The binder covered a mostly helical face of a plasmid stabilization system protein from an unclassified Methanothrix. There, leucines and a tyrosine lay among lysines and an arginine, with a strand alongside. The binder was an 81-residue minibinder. Each effect below rests on a model's assessment of a predicted interface, so structures and outcomes alike were computed, not measured.

Target sequence: MSYDVLLSDAVSDYLKSQDRSRQKDILKHLYEMKVDPFKGDVMRLKPPLQRLYRKRIGSDRLLFSIRGEDVYLELMGDRSQIHGLAKRLERNRG

Starting binder: MTEKQREILEELYVEIMELWLTVGDDGRKGPPNKDASLTIDIRPTDDGGIDVTVTIKNLNPRDYFKLLAKILDKIRELLKQ

A model of the two together, with the target as the first chain:
């Protein structure tokens, strides 16, 4: 066990909007990320988004970044939403 | 850490996080209050034990007692095993 998994407000809000069964399923995946954030269907995004990784959780996509031993959960949503949001996230970082 | 220990810790993590998501009540979005945060750190120790650290910052006292009571109930449940 080697990572702190930190939720952005956006990810917290997404989780609150899900029913209880889906919340539990997602939270189990977050627990796994404390041990190995790259387990499962994970890929690094291509430039200019290479700071971000994408993890598939069922029909959802989770965007996260890693700094040291912190896994920062940046955004979560369905496939159609996540790519547009990722591009806006990187543009706003400057 | 044994497989049983891992399953118990996963369950504890999930329940604490579910409680965290509902603390603050009344359907408000985001954390319970503006600067509230929660982290859970789980590390094996050199003597074969497990350190669990739960750090809660800036939580309202009322919401804190709700969370604490439920955590204690879960720990009691785990000790019955």
């Amino acid at each position: 066990m080697s990572y702190d998994v930190l939720l952005s407000d956006a990810v917290s809000d997404y989780l609150k909007s899900q029913d209880r069964s889906r919340q539990k399923d997602i939270l189990k995946h977050l627990y796994e990320m404390k041990v190995d954030p790259f387990k499962g269907d994970v890929m690094r995004l291509k430039p200019p988004l290479q700071r971000l990784y994408r993890k598939r959780i069922g029909s959802d996509r989770l965007l996260f970044s890693i700094r040291g031993e912190d896994v920062y959960l940046e955004l979560m949503g369905d496939r159609s939403q996540i790519h547009g949001l990722a591009k806006r996230l990187e543009r706003n970082r400057g | 850490m044994t497989e049983k220990q891992r399953e118990i810790l996963e369950e504890l993590y999930v329940e604490i996080m579910e409680l965290w998501l509902t603390v603050g009540d009344d359907g408000r979005k985001g954390p319970p209050n503006k600067d509230a945060s929660l982290t859970i750190d789980i590390r094996p120790t050199d003597d074969g034990g497990i350190d669990v650290t739960v750090t809660i910052k800036n939580l309202n006292p009322r919401d804190y007692f709700k969370l604490l009571a439920k955590i204690l109930d879960k720990i009691r449940e785990l000790l019955k095993q």

At the start, the binder's first helix laid Glu10, Tyr13, Val14, Met17, Glu18 and Leu21 across this face. The following loop reached target Asp13 and Lys16, and the backbone of Ile40, in the binder's first strand, hydrogen-bonded to target Lys34. Each round mutated the template, meaning the best design so far, and was compared with it.

Round 1 made L9I+Y13I in the first helix, and computed binding went down sharply. Binder Leu9 had only grazed target Tyr31, whereas Tyr13 had rested against target Leu30, Tyr31 and Lys34. The variant could not be placed reliably. Isoleucine lacks the reach of an aromatic ring and is less suited to a helix than leucine, so either change may have contributed.

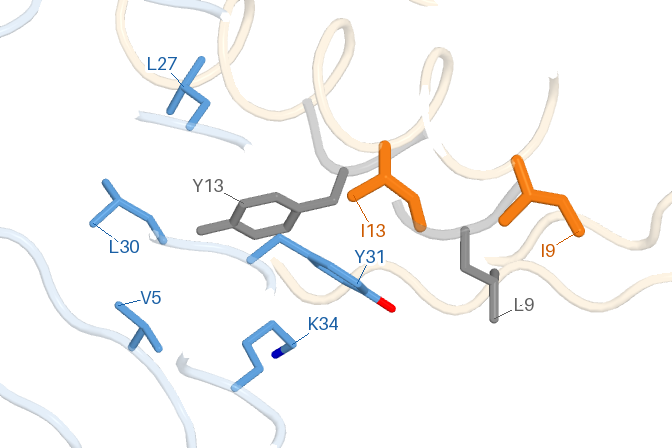
Y13I and L9I near target Leu30, Tyr31 and Lys34, with old side chains in gray, new ones in orange and target residues in blue. Throughout, dashed lines are the polar contacts of just the one model drawn; some don't hold up in repeat predictions, and the text doesn't count them.

In round 2, Y13V+K29T was strongly disfavored by the calculation. Valine removed most of the side chain at binder position 13, and threonine replaced a loop lysine that had touched target Asp13. No dependable binding arrangement emerged. The shared loss of binder Tyr13 in two poor variants suggested that it mattered.

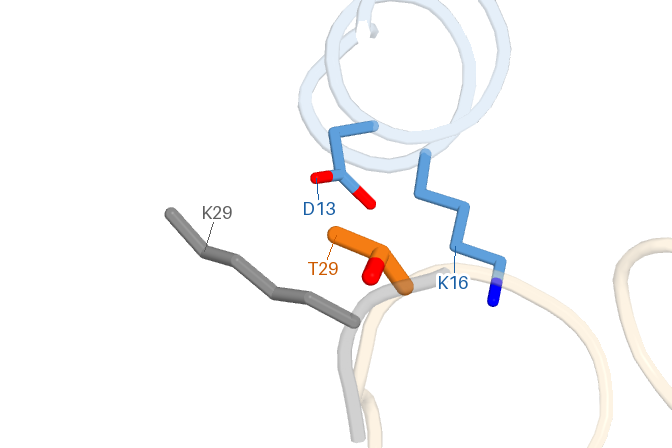
K29T beside target Asp13 and Lys16, with the variant laid onto the earlier design's pose.

E18I+K29E, in round 3, reduced predicted binding. Binder Glu18 had formed a salt bridge with target Arg20 and lain against Lys24 and Leu27. Isoleucine could not keep that bridge, and glutamate at binder position 29 would bring negative charge toward target Asp13. Both were plausible costs, but the variant's placement was too uncertain to tell.

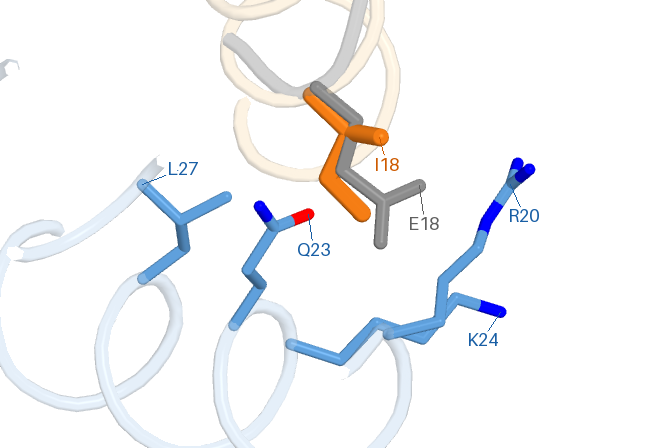
E18I among target Arg20, Gln23, Lys24 and Leu27, with the variant laid onto the earlier design's pose.

Round 4 tried V14A+L21I, which was computed to be unfavorable. In the binder's helix, Val14 had met target Lys24, Leu27 and Lys28, and Leu21 had met Leu15 and Lys16. Shrinking one side chain and moving the branch point of the other may have loosened this nonpolar fit, though no trustworthy complex was obtained.

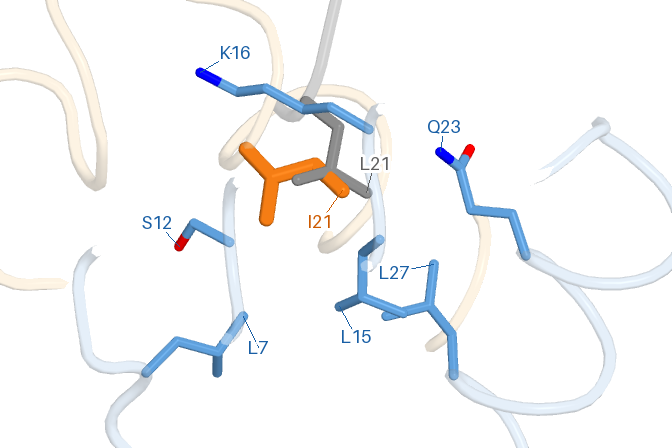
L21I with target Leu15, Lys16, Gln23 and Leu27.

With E10I+R28K in round 5, predicted binding was essentially unchanged, and the starting design remained the template. Binder Ile10 kept the glutamate's contacts with target Lys28 and Tyr31 without placing a like charge near Glu32, which gained a salt bridge to binder Arg6. However, the loop's backbone hydrogen bond from position 28 to target Lys16 faded to a light touch, and binder Lys29 and Ile42 let go of target Asp13 and Met1. Gains and losses may have cancelled.

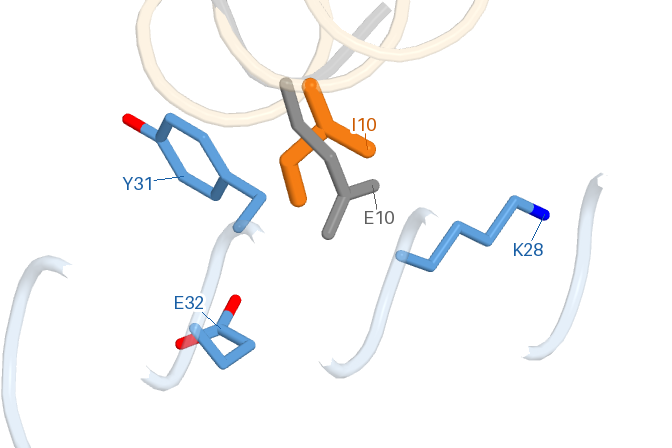
E10I next to target Lys28, Tyr31 and Glu32.

Round 6, M17L+I42F, also left computed binding about level and was not kept. Binder Met17 had spanned target Leu7 and Leu27, but the shorter leucine reached only Leu27. On the binder's strand, Phe42 retained contact with target Tyr31, exchanged Met1 for Lys34 and added a backbone hydrogen bond to Ser2. A better strand contact could have offset a poorer helix contact.

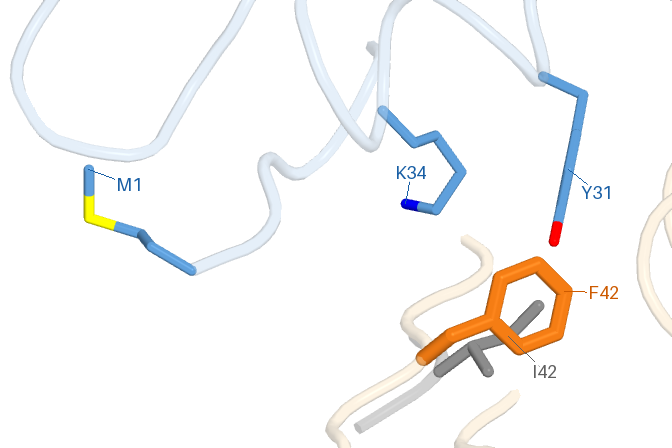
I42F near target Met1, Tyr31 and Lys34.

M17F+K66R, in round 7, was expected to hurt binding. Binder Lys66, in the second helix, had no lasting contact with the target, which made position 17 the likelier cause. A rigid ring may fit against target Leu7 and Leu27 less easily than flexible methionine, but the variant's position was too doubtful to confirm this.

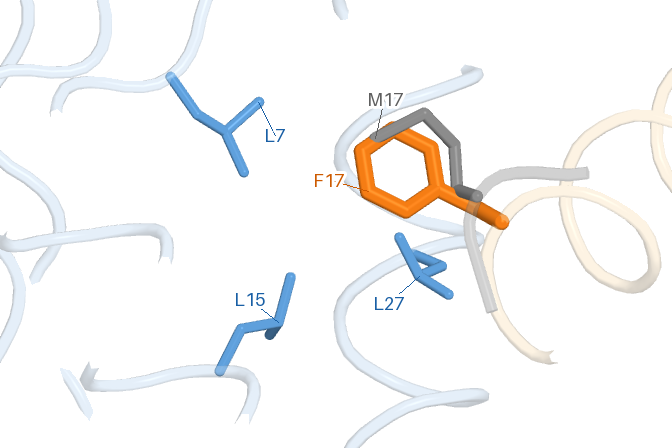
M17F with target Leu7, Leu15 and Leu27.

Round 8 placed S37T+T39H in the binder's first strand, and computed binding went up. Neither original residue had engaged the target consistently. Thr37 still did not, but His39 hydrogen-bonded to Asp4 on the target's strand. That bond may have outweighed the loss of contacts from binder Glu18 to target Lys24 and from Ile42 to Met1, and threonine's preference for strands may also have helped. This became the template.

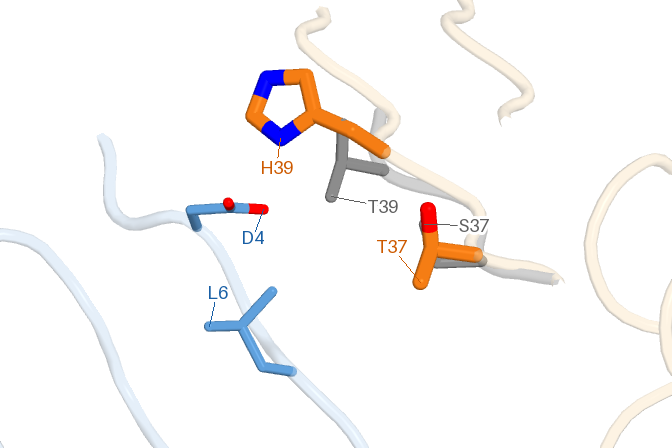
T39H and S37T beside target Asp4 and Leu6.

In round 9, E10A+Y13F greatly reduced predicted binding. Binder Ala10 kept target Tyr31 but lost Lys28, while Phe13 touched the same residues as the tyrosine. Elsewhere, binder Leu9 and Ile42 lost target Tyr31 and Leu21 lost Gln23, although Glu15 and Glu18 gained contacts with Lys24. These shifts did not clearly explain so large a drop, and the missing hydroxyl could not be separated from the shortened side chain at position 10.

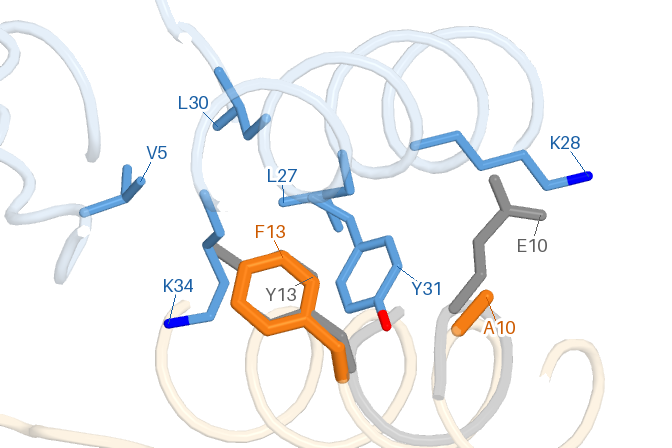
Y13F and E10A against target Lys28, Leu30, Tyr31 and Lys34.

The calculation strongly disfavored E10W+K29N in round 10. Binder Glu10 had lain against target Lys28 and Tyr31, where tryptophan may have been too bulky. Asparagine also removed the loop's positive charge near target Asp13. With no well-defined complex, both explanations remained tentative.

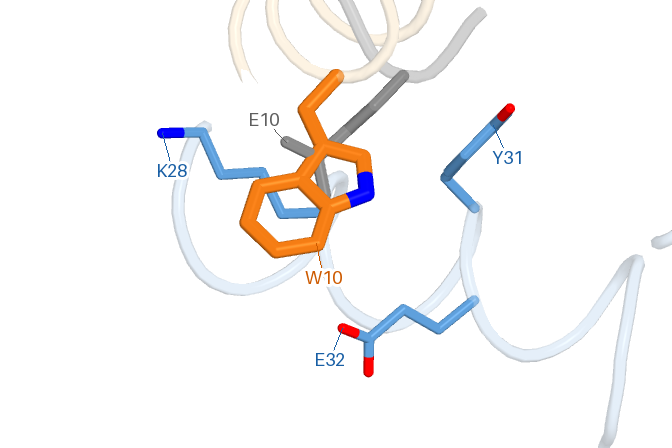
E10W next to target Lys28, Tyr31 and Glu32.

Round 11 introduced E18Q+D25K, and predicted binding was improved. In the template, binder Glu18 had only brushed the target. Gln18 hydrogen-bonded to target Gln23 and the backbone of Arg20, and lay against Arg20, Lys24 and Leu27. Unlike a carboxylate, its amide can donate hydrogen bonds as well as accept them. In the binder's loop, Asp25 had made no stable contact, whereas Lys25 rested on target Lys16 and hydrogen-bonded to its backbone. Either could explain the gain, which came despite binder Ile42 losing target Tyr31. Both were carried forward.

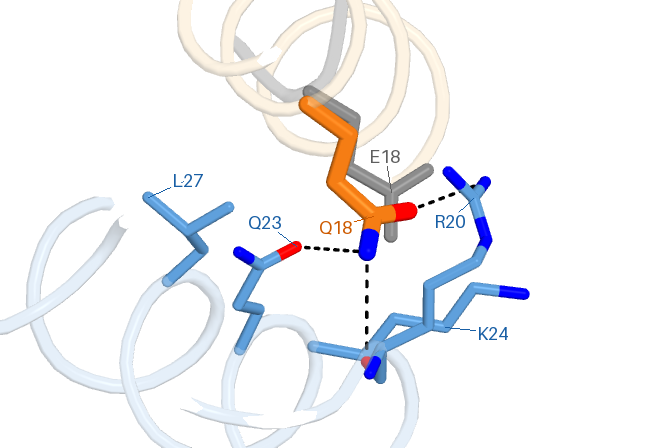
E18Q among target Arg20, Gln23, Lys24 and Leu27.

For H39V+I50V in round 12, computed binding fell steeply, and the binder found no reliable position. Valine could not reproduce the hydrogen bond from binder His39 to target Asp4. Ile50, in the binder's second strand, had no regular target contact, but trimming it might have disturbed the binder's own packing. The pair did not reveal which change was responsible.

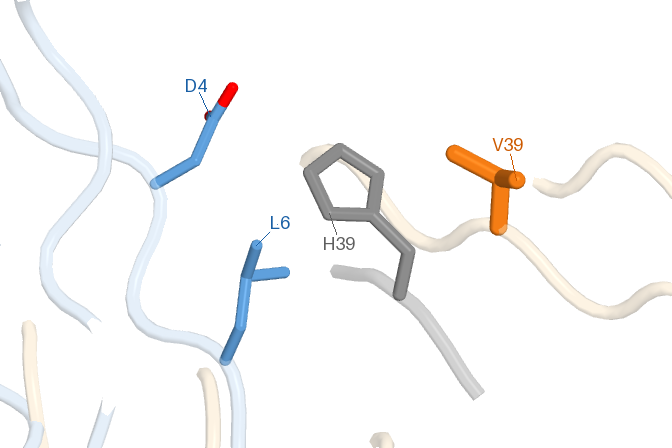
H39V beside target Asp4 and Leu6, with the variant laid onto the earlier design's pose.

Q18Y+D41N was computed to be unfavorable in round 13. Binder Tyr18 still touched target Arg20 and Lys24 and hydrogen-bonded to Arg20, but it lost Leu27 and the glutamine's bonds to Gln23 and the Arg20 backbone. On the binder's strand, Asn41 grazed target Lys34, where the aspartate had made no steady contact. The thinner network at position 18 was a possible cause.

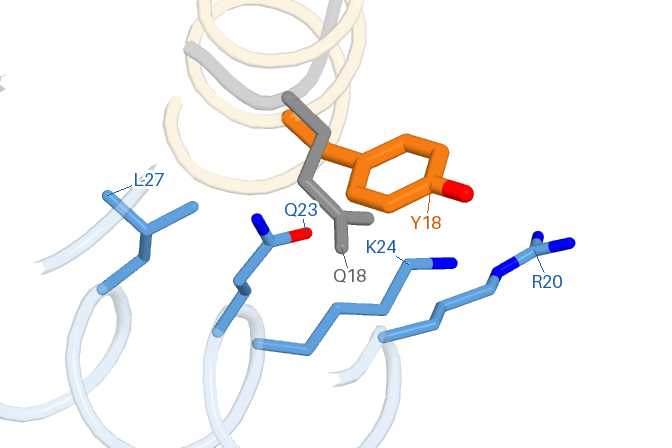
Q18Y with target Arg20, Gln23, Lys24 and Leu27.

Round 14 combined D41N+I42F, which the calculation favored. Binder Asn41 lightly touched target Tyr3, Asp4 and Lys34, and removed a negative charge that had sat near Asp4 in the starting design. Phe42 rested against target Tyr31, which Ile42 no longer reached. The larger ring probably helped close that gap, although neither mutation was tested alone. Both entered the template.

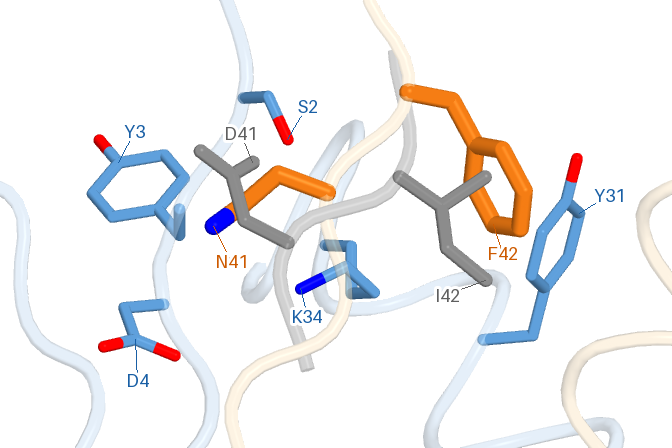
I42F and D41N near target Tyr3, Asp4, Tyr31 and Lys34.

With L9A+H39V in round 15, computed binding went up, and the variant became the template. Binder Ala9 still touched target Tyr31. Val39 gave up the hydrogen bond to target Asp4 but lay against both Asp4 and Leu6, a natural role for a nonpolar, strand-favoring residue. Binder Tyr13 also gained target Leu27, Leu21 gained Gln23, and the backbone of Asp35 hydrogen-bonded to Asp9, suggesting a closer overall fit. The histidine's bond was therefore dispensable here, and the drop in round 12 may have reflected I50V or the different template.

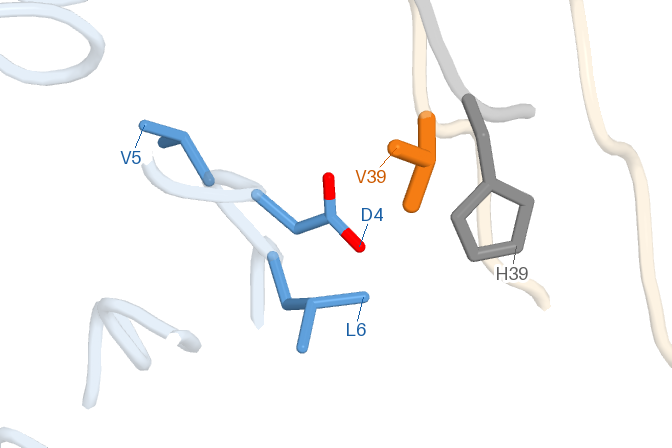
H39V along target Asp4, Val5 and Leu6.

Round 16, Y13L+Q18L, was expected to hurt binding badly. Binder Tyr13 had by then spanned target Leu27, Leu30, Tyr31 and Lys34, and Gln18 had hydrogen-bonded to Arg20 and Gln23. Leucine offers neither a broad ring nor a polar tip, so both sites may have suffered. No credible complex was available to check.

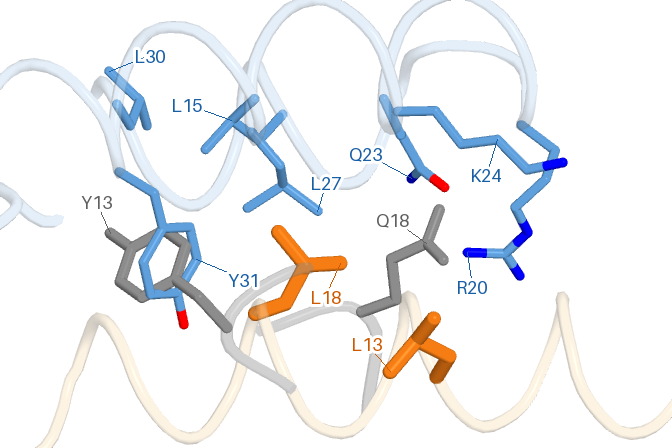
Q18L and Y13L with target Arg20, Gln23, Leu27, Leu30 and Tyr31.

Predicted binding was reduced by M1P+D35R in round 17. The binder's Met1 had just reached target Tyr31, and proline lost that contact. Binder Asp35, in a loop, had made a backbone hydrogen bond to target Asp9 despite their like charges. Arginine offered the opposite charge, yet only skimmed Asp9 and lost the bond. Loop geometry may have mattered more there than charge pairing.

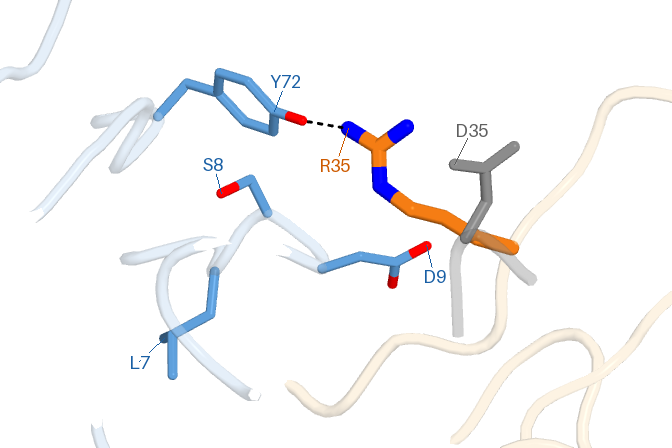
D35R near target Leu7, Ser8, Asp9 and Tyr72.

In round 18, Q18Y+L78I made no appreciable difference to computed binding and was not adopted. Binder Tyr18 traded the glutamine's hydrogen bonds for contact with target Arg20, Lys24 and Leu27, while Val14 lost Lys24. Position 78, in the binder's second helix, stayed out of the interface. The ring reached target Leu27 here, unlike in round 13, so nonpolar contact may have compensated for the missing bonds.

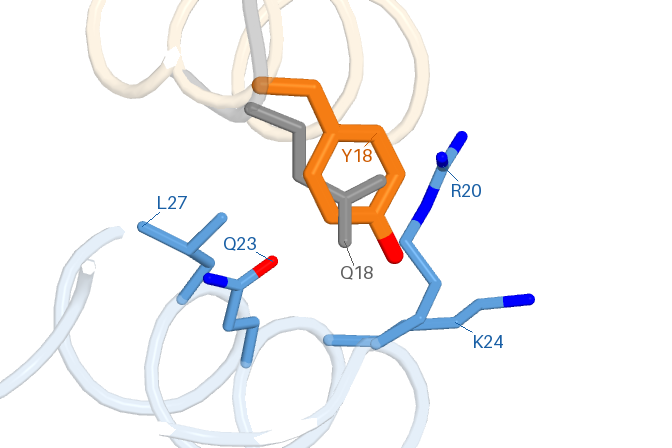
Q18Y against target Arg20, Gln23, Lys24 and Leu27.

Round 19 tested E10F+Y13V, and computed binding dropped by a large margin, leaving the binder's placement unresolved. Binder position 10 had faced target Lys28 and Tyr31. A ring there evidently did not make up for removing the one at position 13, and may itself have crowded the site.

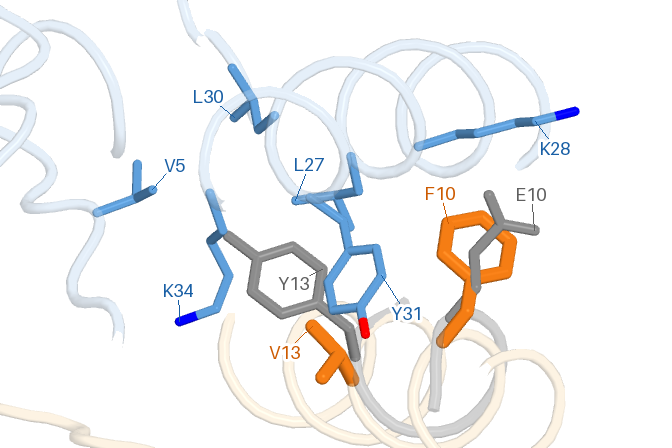
Y13V and E10F near target Leu27, Lys28, Leu30, Tyr31 and Lys34.

The best design was the template from round 15, which differed from the start by L9A+E18Q+D25K+S37T+T39V+D41N+I42F. Its predicted binding was greatly improved over the starting design, and its interface was modelled with confidence.

Final binder: MTEKQREIAEELYVEIMQLWLTVGKDGRKGPPNKDATLVINFRPTDDGGIDVTVTIKNLNPRDYFKLLAKILDKIRELLKQ

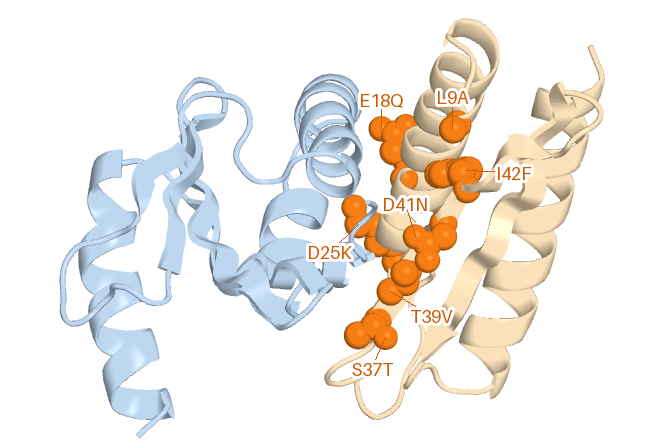
The final complex, with the target in pale blue, the binder in pale orange and side chains that differ from the start as orange spheres.

The predictions favored a binder helix that covered the target's nonpolar patch: Tyr13 over target Leu27, Leu30, Tyr31 and Lys34, Val14 against Lys24 and Leu27, flexible Met17 across Leu7 and Leu27, and Leu21 against Leu15, Lys16 and Gln23. Alanine sufficed at binder position 9, and position 10 accommodated glutamate or isoleucine against target Lys28 and Tyr31.

At one end of that patch, the predictions favored hydrogen-bonding side chains, with binder Gln18 engaging target Arg20 and Gln23, and Lys25 reaching the backbone of Lys16. Tyrosine at position 18 was at best neutral. Along the binder's strand they favored Thr37 and Val39 against target Leu6, a neutral Asn41 hydrogen-bonding to Asp4 and Lys34, and aromatic Phe42 against Tyr31. Backbone hydrogen bonds from binder Val23, Asp35 and Ile40 to target Lys16, Asp9 and Lys34 completed the interface.

The clearest thing to avoid was replacing binder Tyr13, since every such variant was strongly disfavored, even with phenylalanine. Variants with an aromatic residue at binder position 10 or 17, an aliphatic one at 18, or arginine at 35 also had lower computed binding. All mutations came in pairs, so these preferences remain inferences about individual positions.